Target: Ferredoxin III from Pseudomonadota

Target sequence: MQTQTRDGRAWTPDYLLAIDARVCIGCGRCYKVCGRGVMTLMGVTDEDELVDPDEDDIERKVMALVDAGACIGCGACARVCPTNCQRHGAA

Starting antibody Fv, numbered sequentially along each chain: VH: EVQLVESGGGLVQPGGSLRLSCAASGFTLSYNVIHWVRQAPGKGLEWVAYINPYNGSTDYADSVKGRFTISADTSKNTAYLQMNSLRAEDTAVYYCARLHPLAQYSDTGAFGYWGQGTLVTVSS VL: DIQMTQSPSSLSASVGDRVTITCRASQDIDYYLAWYQQKPGKAPKLLIYSADYLKSGVPSRFSGSGSGTDFTLTISSLQPEDFATYYCQQYISLPLTFGQGTKVEIK

Modelled complex:
């Protein structure tokens, strides 16, 4: 899929498709640059359920892909991710 | 406790219709992609369709496209599979399934939660 | 479409045996691979996701390995409750596809 800048220049969206929960450190940088609610910080329980990151008894924190459809493919989240935990591609 | 309960299966003649329900409890359907997977008697697993209730995104296997429609009613926490123009090869146990939270790829993923299944038999 | 081929289709084993099941994808699926266990009359149960990550609550005798096109499920010491059919599934692209299954039977 190809789209355009405001003045009609073509560009190809590179959508966020996956976040590797084994590699993600839950730093939140991708969330801060995105602003569209595509991913959010979550806590992971010992039963692998995602909960509010402020809950007691979480094992760790990860960024979770919660609304892939809100992604416009701008790539900003990939540029700020410190661990290469993200997969981007065509819709 | 997360649960998915399918209902609506039964015996139907070729060309007929059925509507399957997938009642969810223990989680909010609005934020969880739901898939249907079927298994013909003595056979393997075949993906059928998905819906993302948050944004309305759907897709279907080619074998059912144009005949089946997936939908969700978030006020009832229930997903539906409307099956029209049924054929003998649609005979299967139909499962609804939810993605494992840590195994998601776009609107797909590994299925961490499954219902018990509902049998659809299409026979004259 | 990505085709998933399991080997063997069935095997017989004794309690305590090491069991290995392979799954081959027709194209590169990176690590987006899941393994399921299914007993007769029951829904599948997720064992492993992301090729080698054990789902919470699954016994540690189960392990997965591989990436790209070749994947393996290993049961290090087979237990009586492990006699079942096992399926692999790719989730990198639609349509989602499963291997044809491997039935593990009592010898």

All structures here are computed models of the complex, and all binding outcomes are predictions drawn from them, not measurements.

## Mutant 1

With heavy Y54L + heavy Y105L + light S56F, predicted affinity falls, so the starting design stays. Heavy Y105 in CDR-H3 lies against target L17, A18 and R87, whereas the smaller leucine reaches only A18. In CDR-L2, light F56 still meets target E47 but loses serine's hydrogen bonds to target D48 and the D46 backbone. These losses may outweigh the packing that heavy L54 in CDR-H2 adds at target V66.

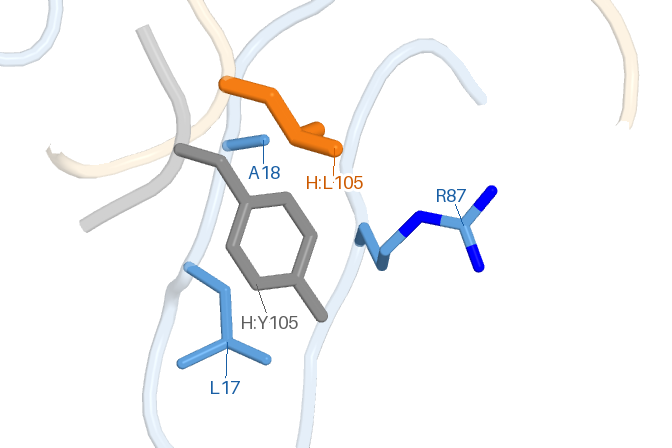
Heavy Y105L beside target L17, A18 and R87, with the old side chain gray, the new one orange and target residues blue. Each close-up shows one of several predicted models, with close polar atoms joined by dashes; the discussion ignores those that don't recur across predictions.

## Mutant 2

Heavy L102R + heavy Y105T + light Y53F is predicted to be very harmful and is dropped. Beforehand, heavy L102 in CDR-H3 nestles among target A21, V44, D48 and L50, and light Y53 rests on target R22. The mutant cannot be placed reliably, so its contacts are unknown. Arginine may suit that largely nonpolar patch poorly, but no swap is tested alone.

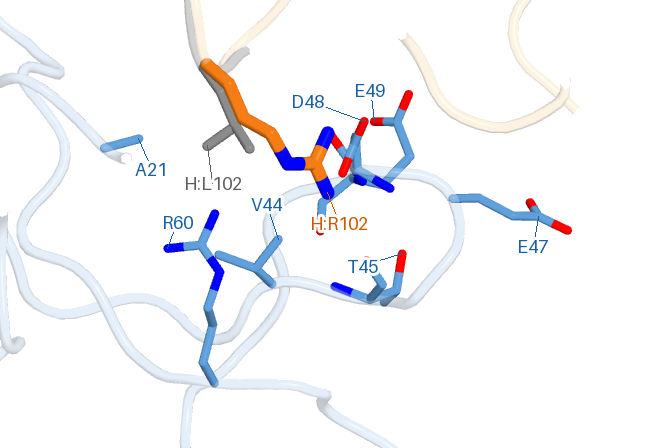
Heavy L102R, laid onto the earlier design's pose, near target A21, V44, D48 and R60.

## Mutant 3

The Fv carrying heavy L102E + light S50Y + light L54F is less likely to bind, by the model, and is not kept. In the starting CDR-L2, light S50 grazes target R22 and light L54 has no lasting contact. The new binding position is uncertain. One possible cost is that glutamate replaces the hydrophobic packing of heavy L102 with a negative charge near target D48.

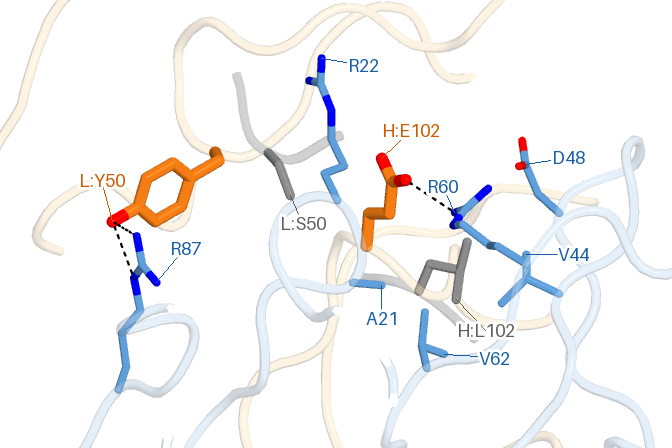
Heavy L102E + light S50Y, with target residues including A21, R22, V44 and D48.

## Mutant 4

Predicted affinity falls sharply for heavy Y54N + heavy Y105N + light L54F, leaving the starting design in place. Two rings disappear: heavy Y54 from target D67, and heavy Y105 from target L17, A18 and R87. Small, polar asparagines probably cannot cover the same surface, though the model gives no dependable arrangement in which to check this.

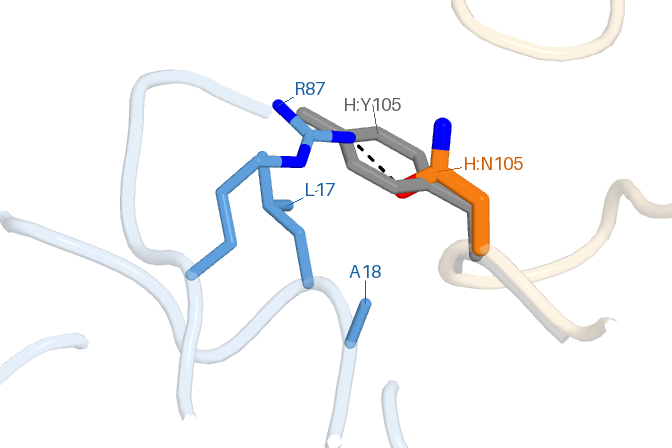
Heavy Y105N beside target L17, A18 and R87.

## Mutant 5

Heavy S106V + light D52G + light S56N is predicted to be helpful, and this becomes the best design so far. Heavy V106 in CDR-H3 keeps the backbone-to-backbone hydrogen bond with target L17 and now also packs against that leucine. Light G52 gives up a salt bridge to target R22, while light N56 retains only the hydrogen bond to the target D46 backbone. Valine's nonpolar contact is a plausible source of the gain, but its effect cannot be separated from the other two swaps.

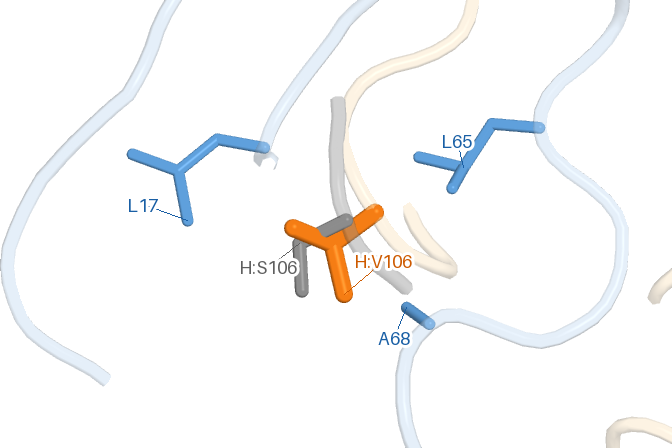
Heavy S106V with target L17, L65 and A68.

## Mutant 6

On its own, heavy Y105R lowers predicted affinity, so tyrosine stays. In the best design so far, that tyrosine covers target L17, A18 and R87 and hydrogen-bonds to R87. Arginine only skims L17 and A18, and light Y32 also loses its contact with target R87. With these neighbors, the flexible, charged side chain seems unable to replace the ring's packing.

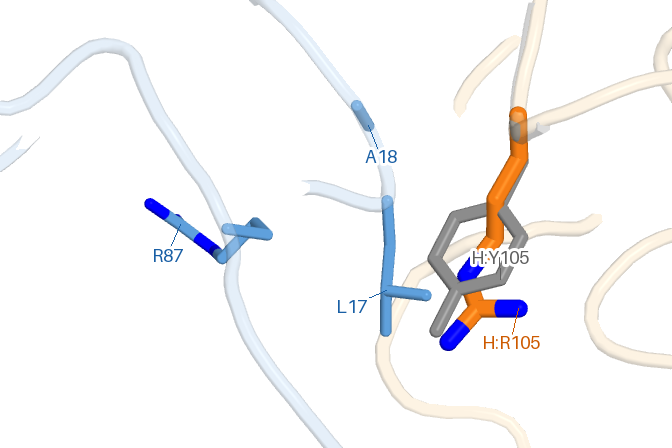
Heavy Y105R next to target L17, A18 and R87.

## Mutant 7

The framework swap light Y49K leaves predicted affinity about level and is not adopted. The tyrosine only brushes target R22 and D48, and lysine finds no steady partner, even with acidic D48 nearby. There appears to be little to lose here at this stage.

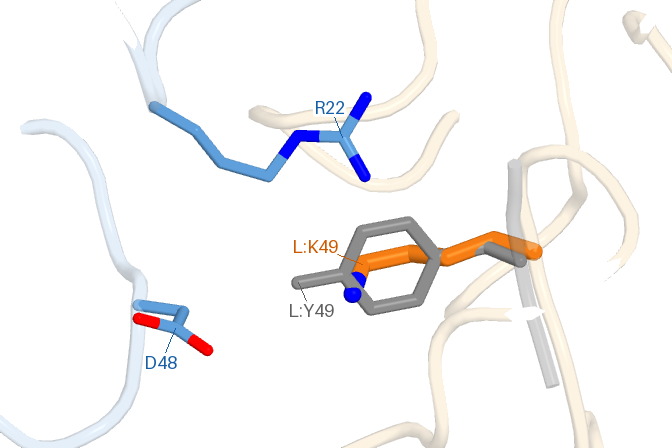
Light Y49K near target R22 and D48.

## Mutant 8

By the model, heavy R98N + heavy Y105T + heavy Y113T makes the Fv far less likely to bind, and it is discarded. From opposite ends of CDR-H3, heavy R98 and Y113 hold target E49 through a salt bridge and a hydrogen bond. Their shorter replacements make neither. Heavy T105 still hydrogen-bonds to target R87 but lacks the ring's packing. The binder also shifts, and light D30 loses its salt bridge to target R87, so the cost is probably spread over several sites.

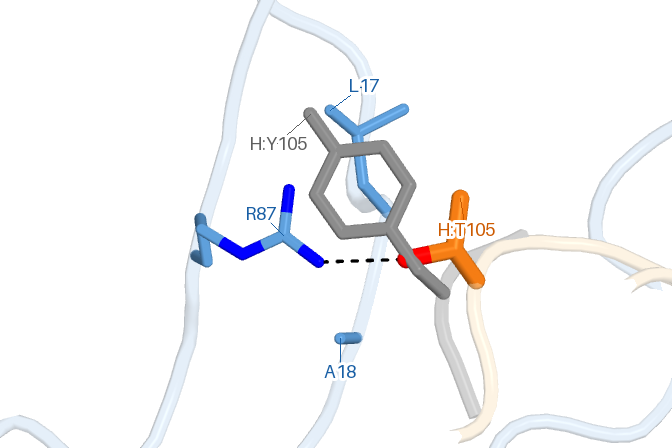
Heavy Y105T with target L17, A18 and R87.

## Mutant 9

Predicted affinity rises with heavy F111L, which is carried forward. Neither phenylalanine nor leucine at this CDR-H3 position touches the target consistently. Elsewhere, heavy Y54 gains packing with target V66 and heavy Y105 loses packing with target R87. These contacts do not explain the gain, which might come from how the loop is supported.

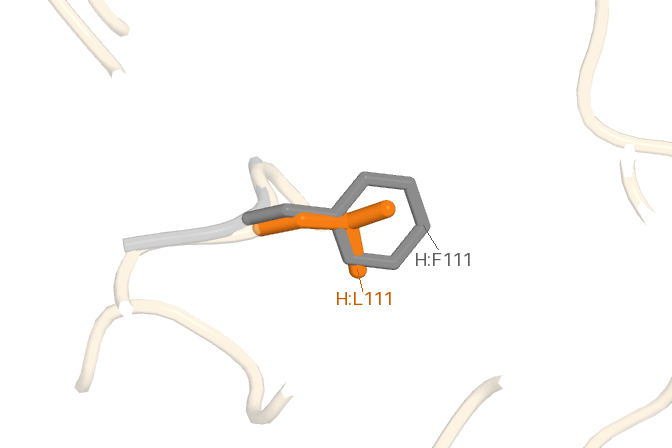
Heavy F111L, with no target residue close enough to draw.

## Mutant 10

Heavy Y31S + heavy R98K + heavy Y105W brings a steep fall in predicted affinity and is set aside. Heavy K98 preserves the salt bridge to target E49, and heavy W105 spreads across target L17, A18 and R87, where tyrosine now packs only against L17. The visible losses are a faint touch between heavy Y31 in CDR-H1 and target V66, and the packing of light Y32 against target R87. The contacts do not account for so large a drop.

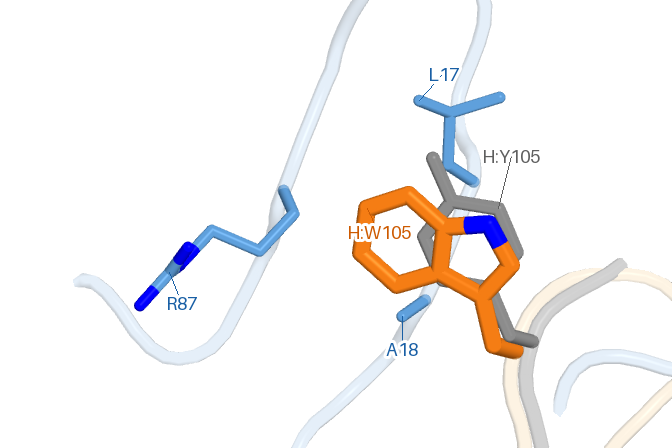
Heavy Y105W alongside target L17, A18 and R87.

## Mutant 11

With heavy Y54K + heavy Y105R + light Y32F, the Fv is more likely to bind, by the model, and becomes the best design so far. Heavy K54 trades packing against target V66 and D67 for a hydrogen bond to the V66 backbone. Heavy R105 lies along target L17 and A18, and light F32 in CDR-L1 reaches target A18 as well as R87. Heavy H100 gains contact with target D48, and heavy L102 with target A21 and V44, while heavy N55 and Q104 lose hydrogen bonds.

Heavy Y105R alone is predicted to be harmful in mutant 6. Its effect may therefore depend on its surroundings, which now include heavy L111, or the other two swaps may outweigh its cost.

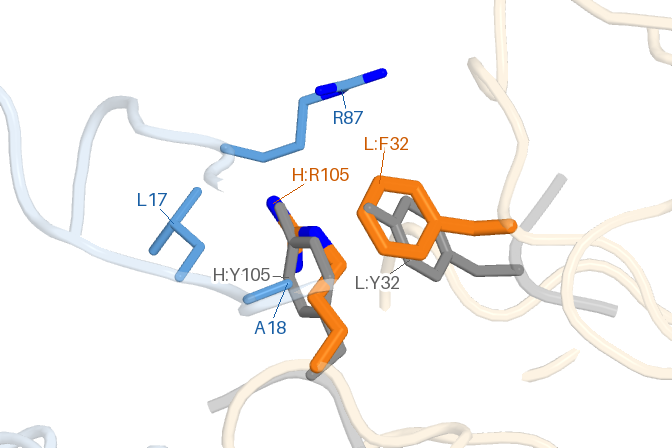
Heavy Y105R + light Y32F beside target L17, A18 and R87.

## Mutant 12

The reversion light N56S is predicted to be harmless but no help, so asparagine remains. Its hydrogen bond to the target D46 backbone gives way to glancing contacts between serine and target D46, E47 and D48. That bond apparently adds little.

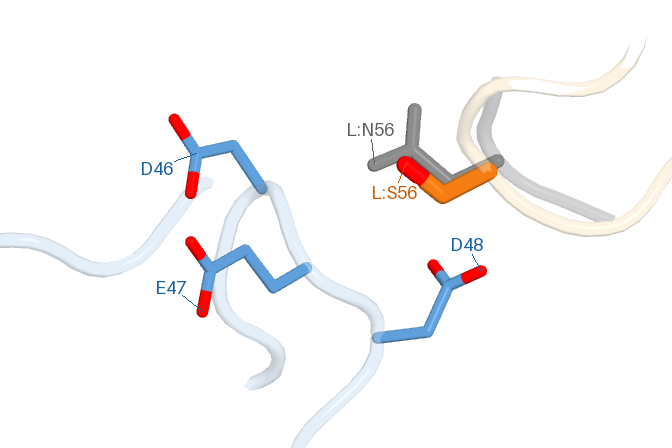
Light N56S by target D46, E47 and D48.

## Mutant 13

Predicted affinity hardly moves with heavy N55D + heavy S57N + light N56S, and none of these swaps is kept. The two CDR-H2 positions have no stable target contact before or after. This time light S56 keeps the bond to the target D46 backbone, rests against target E47 and hydrogen-bonds to target D48 through its own backbone. Extra contacts along this acidic loop need not improve the prediction.

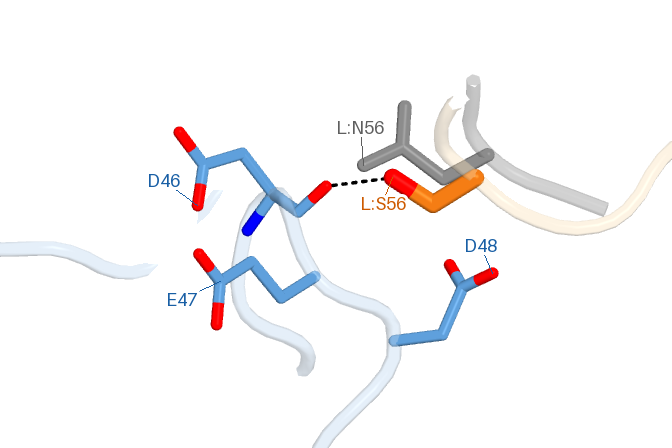
Light N56S in the triple mutant, with target D46, E47 and D48.

## Mutant 14

Light D30W + light Y31W + light N56H is predicted to be strongly harmful and is rejected. In CDR-L1, light W30 still leans on target R87 but cannot form aspartate's salt bridge. Light W31 adds target R22 to its contacts with D20 and R87, and light H56 keeps the bond to target D46 while adding E47. The lost charge pair, or the bulk of two adjacent tryptophans, may outweigh the extra packing.

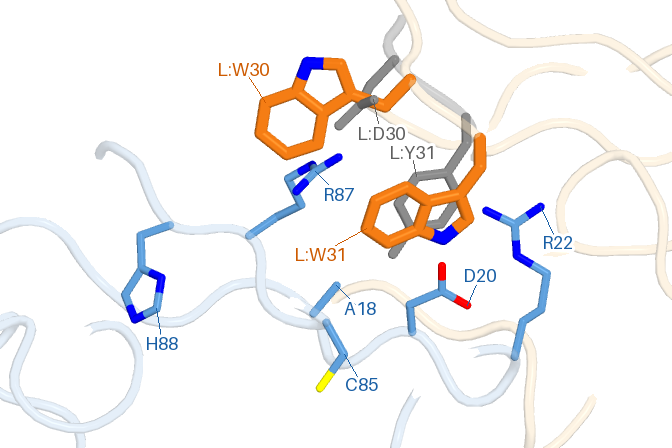
Light D30W + light Y31W, with target residues including D20, R22 and R87.

## Mutant 15

For heavy K54S + light Y31F + light F32Y, predicted affinity falls a long way, and the best design so far stands. Heavy S54 loses lysine's hydrogen bond to the target V66 backbone. Light F31 no longer meets target D20, and light Y32 and D30 both stop packing against target R87. The placement of hydroxyl groups on these neighboring rings may matter, although the heavy swap could be equally responsible.

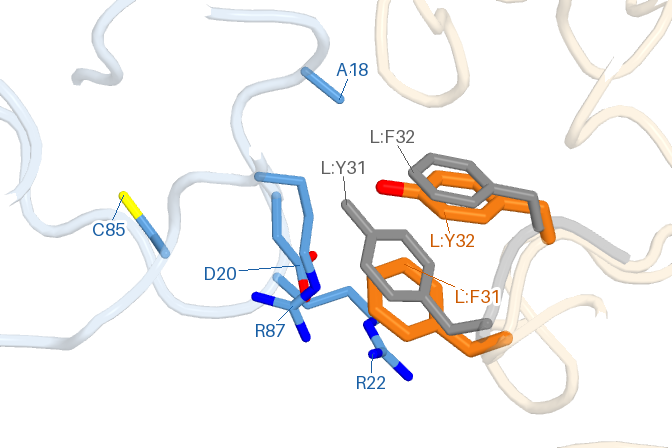
Light Y31F + light F32Y, with target residues including A18, D20 and R87.

## Final design

The overall best is mutant 11, with predicted affinity far above the start and a confidently modeled interface. It carries heavy Y54K + Y105R + S106V + F111L and light Y32F + D52G + S56N.

Final sequence: VH: EVQLVESGGGLVQPGGSLRLSCAASGFTLSYNVIHWVRQAPGKGLEWVAYINPKNGSTDYADSVKGRFTISADTSKNTAYLQMNSLRAEDTAVYYCARLHPLAQRVDTGALGYWGQGTLVTVSS VL: DIQMTQSPSSLSASVGDRVTITCRASQDIDYFLAWYQQKPGKAPKLLIYSAGYLKNGVPSRFSGSGSGTDFTLTISSLQPEDFATYYCQQYISLPLTFGQGTKVEIK

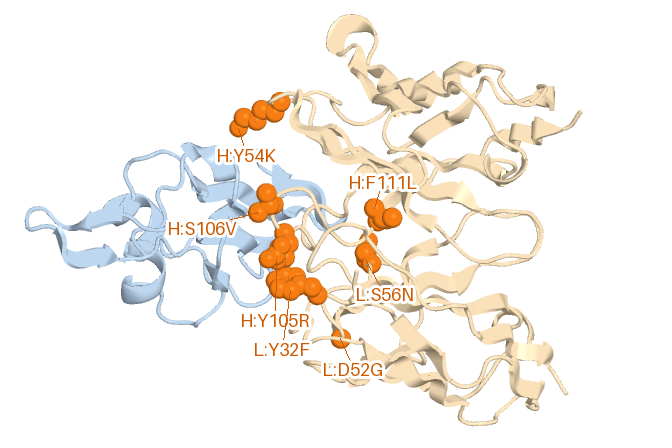
The whole final complex, with the target pale blue, the binder pale orange and side chains that differ from the start as orange spheres.

## What this target wants

The predictions favor a CDR-H3 with nonpolar side chains at two sites: heavy L102 among target A21, V44 and L50, and heavy V106 against target L17 and A68, with a backbone hydrogen bond to L17. Around these, the favored design pairs heavy R98 and Y113 with target E49, acidic light D30 with target R87, and long, polar heavy K54 with the target V66 backbone. Aromatic light Y31 and F32 cover target A18, D20 and R87. Most of these preferences are inferred from combined swaps; only leucine at heavy 111, outside the contact surface, is shown to help the prediction by itself.

Heavy 105 appears to need enough reach to lie along target L17 and A18, supplied by tyrosine or, with the final neighbors, arginine. Size alone is no guarantee, as the tryptophan mutant shows. Light 49 tolerates lysine, and light 56 accepts serine or asparagine. The predictions disfavor combinations that put a charge at heavy 102, shorten heavy 105, remove the partners of target E49, or place tryptophans at light 30 and 31.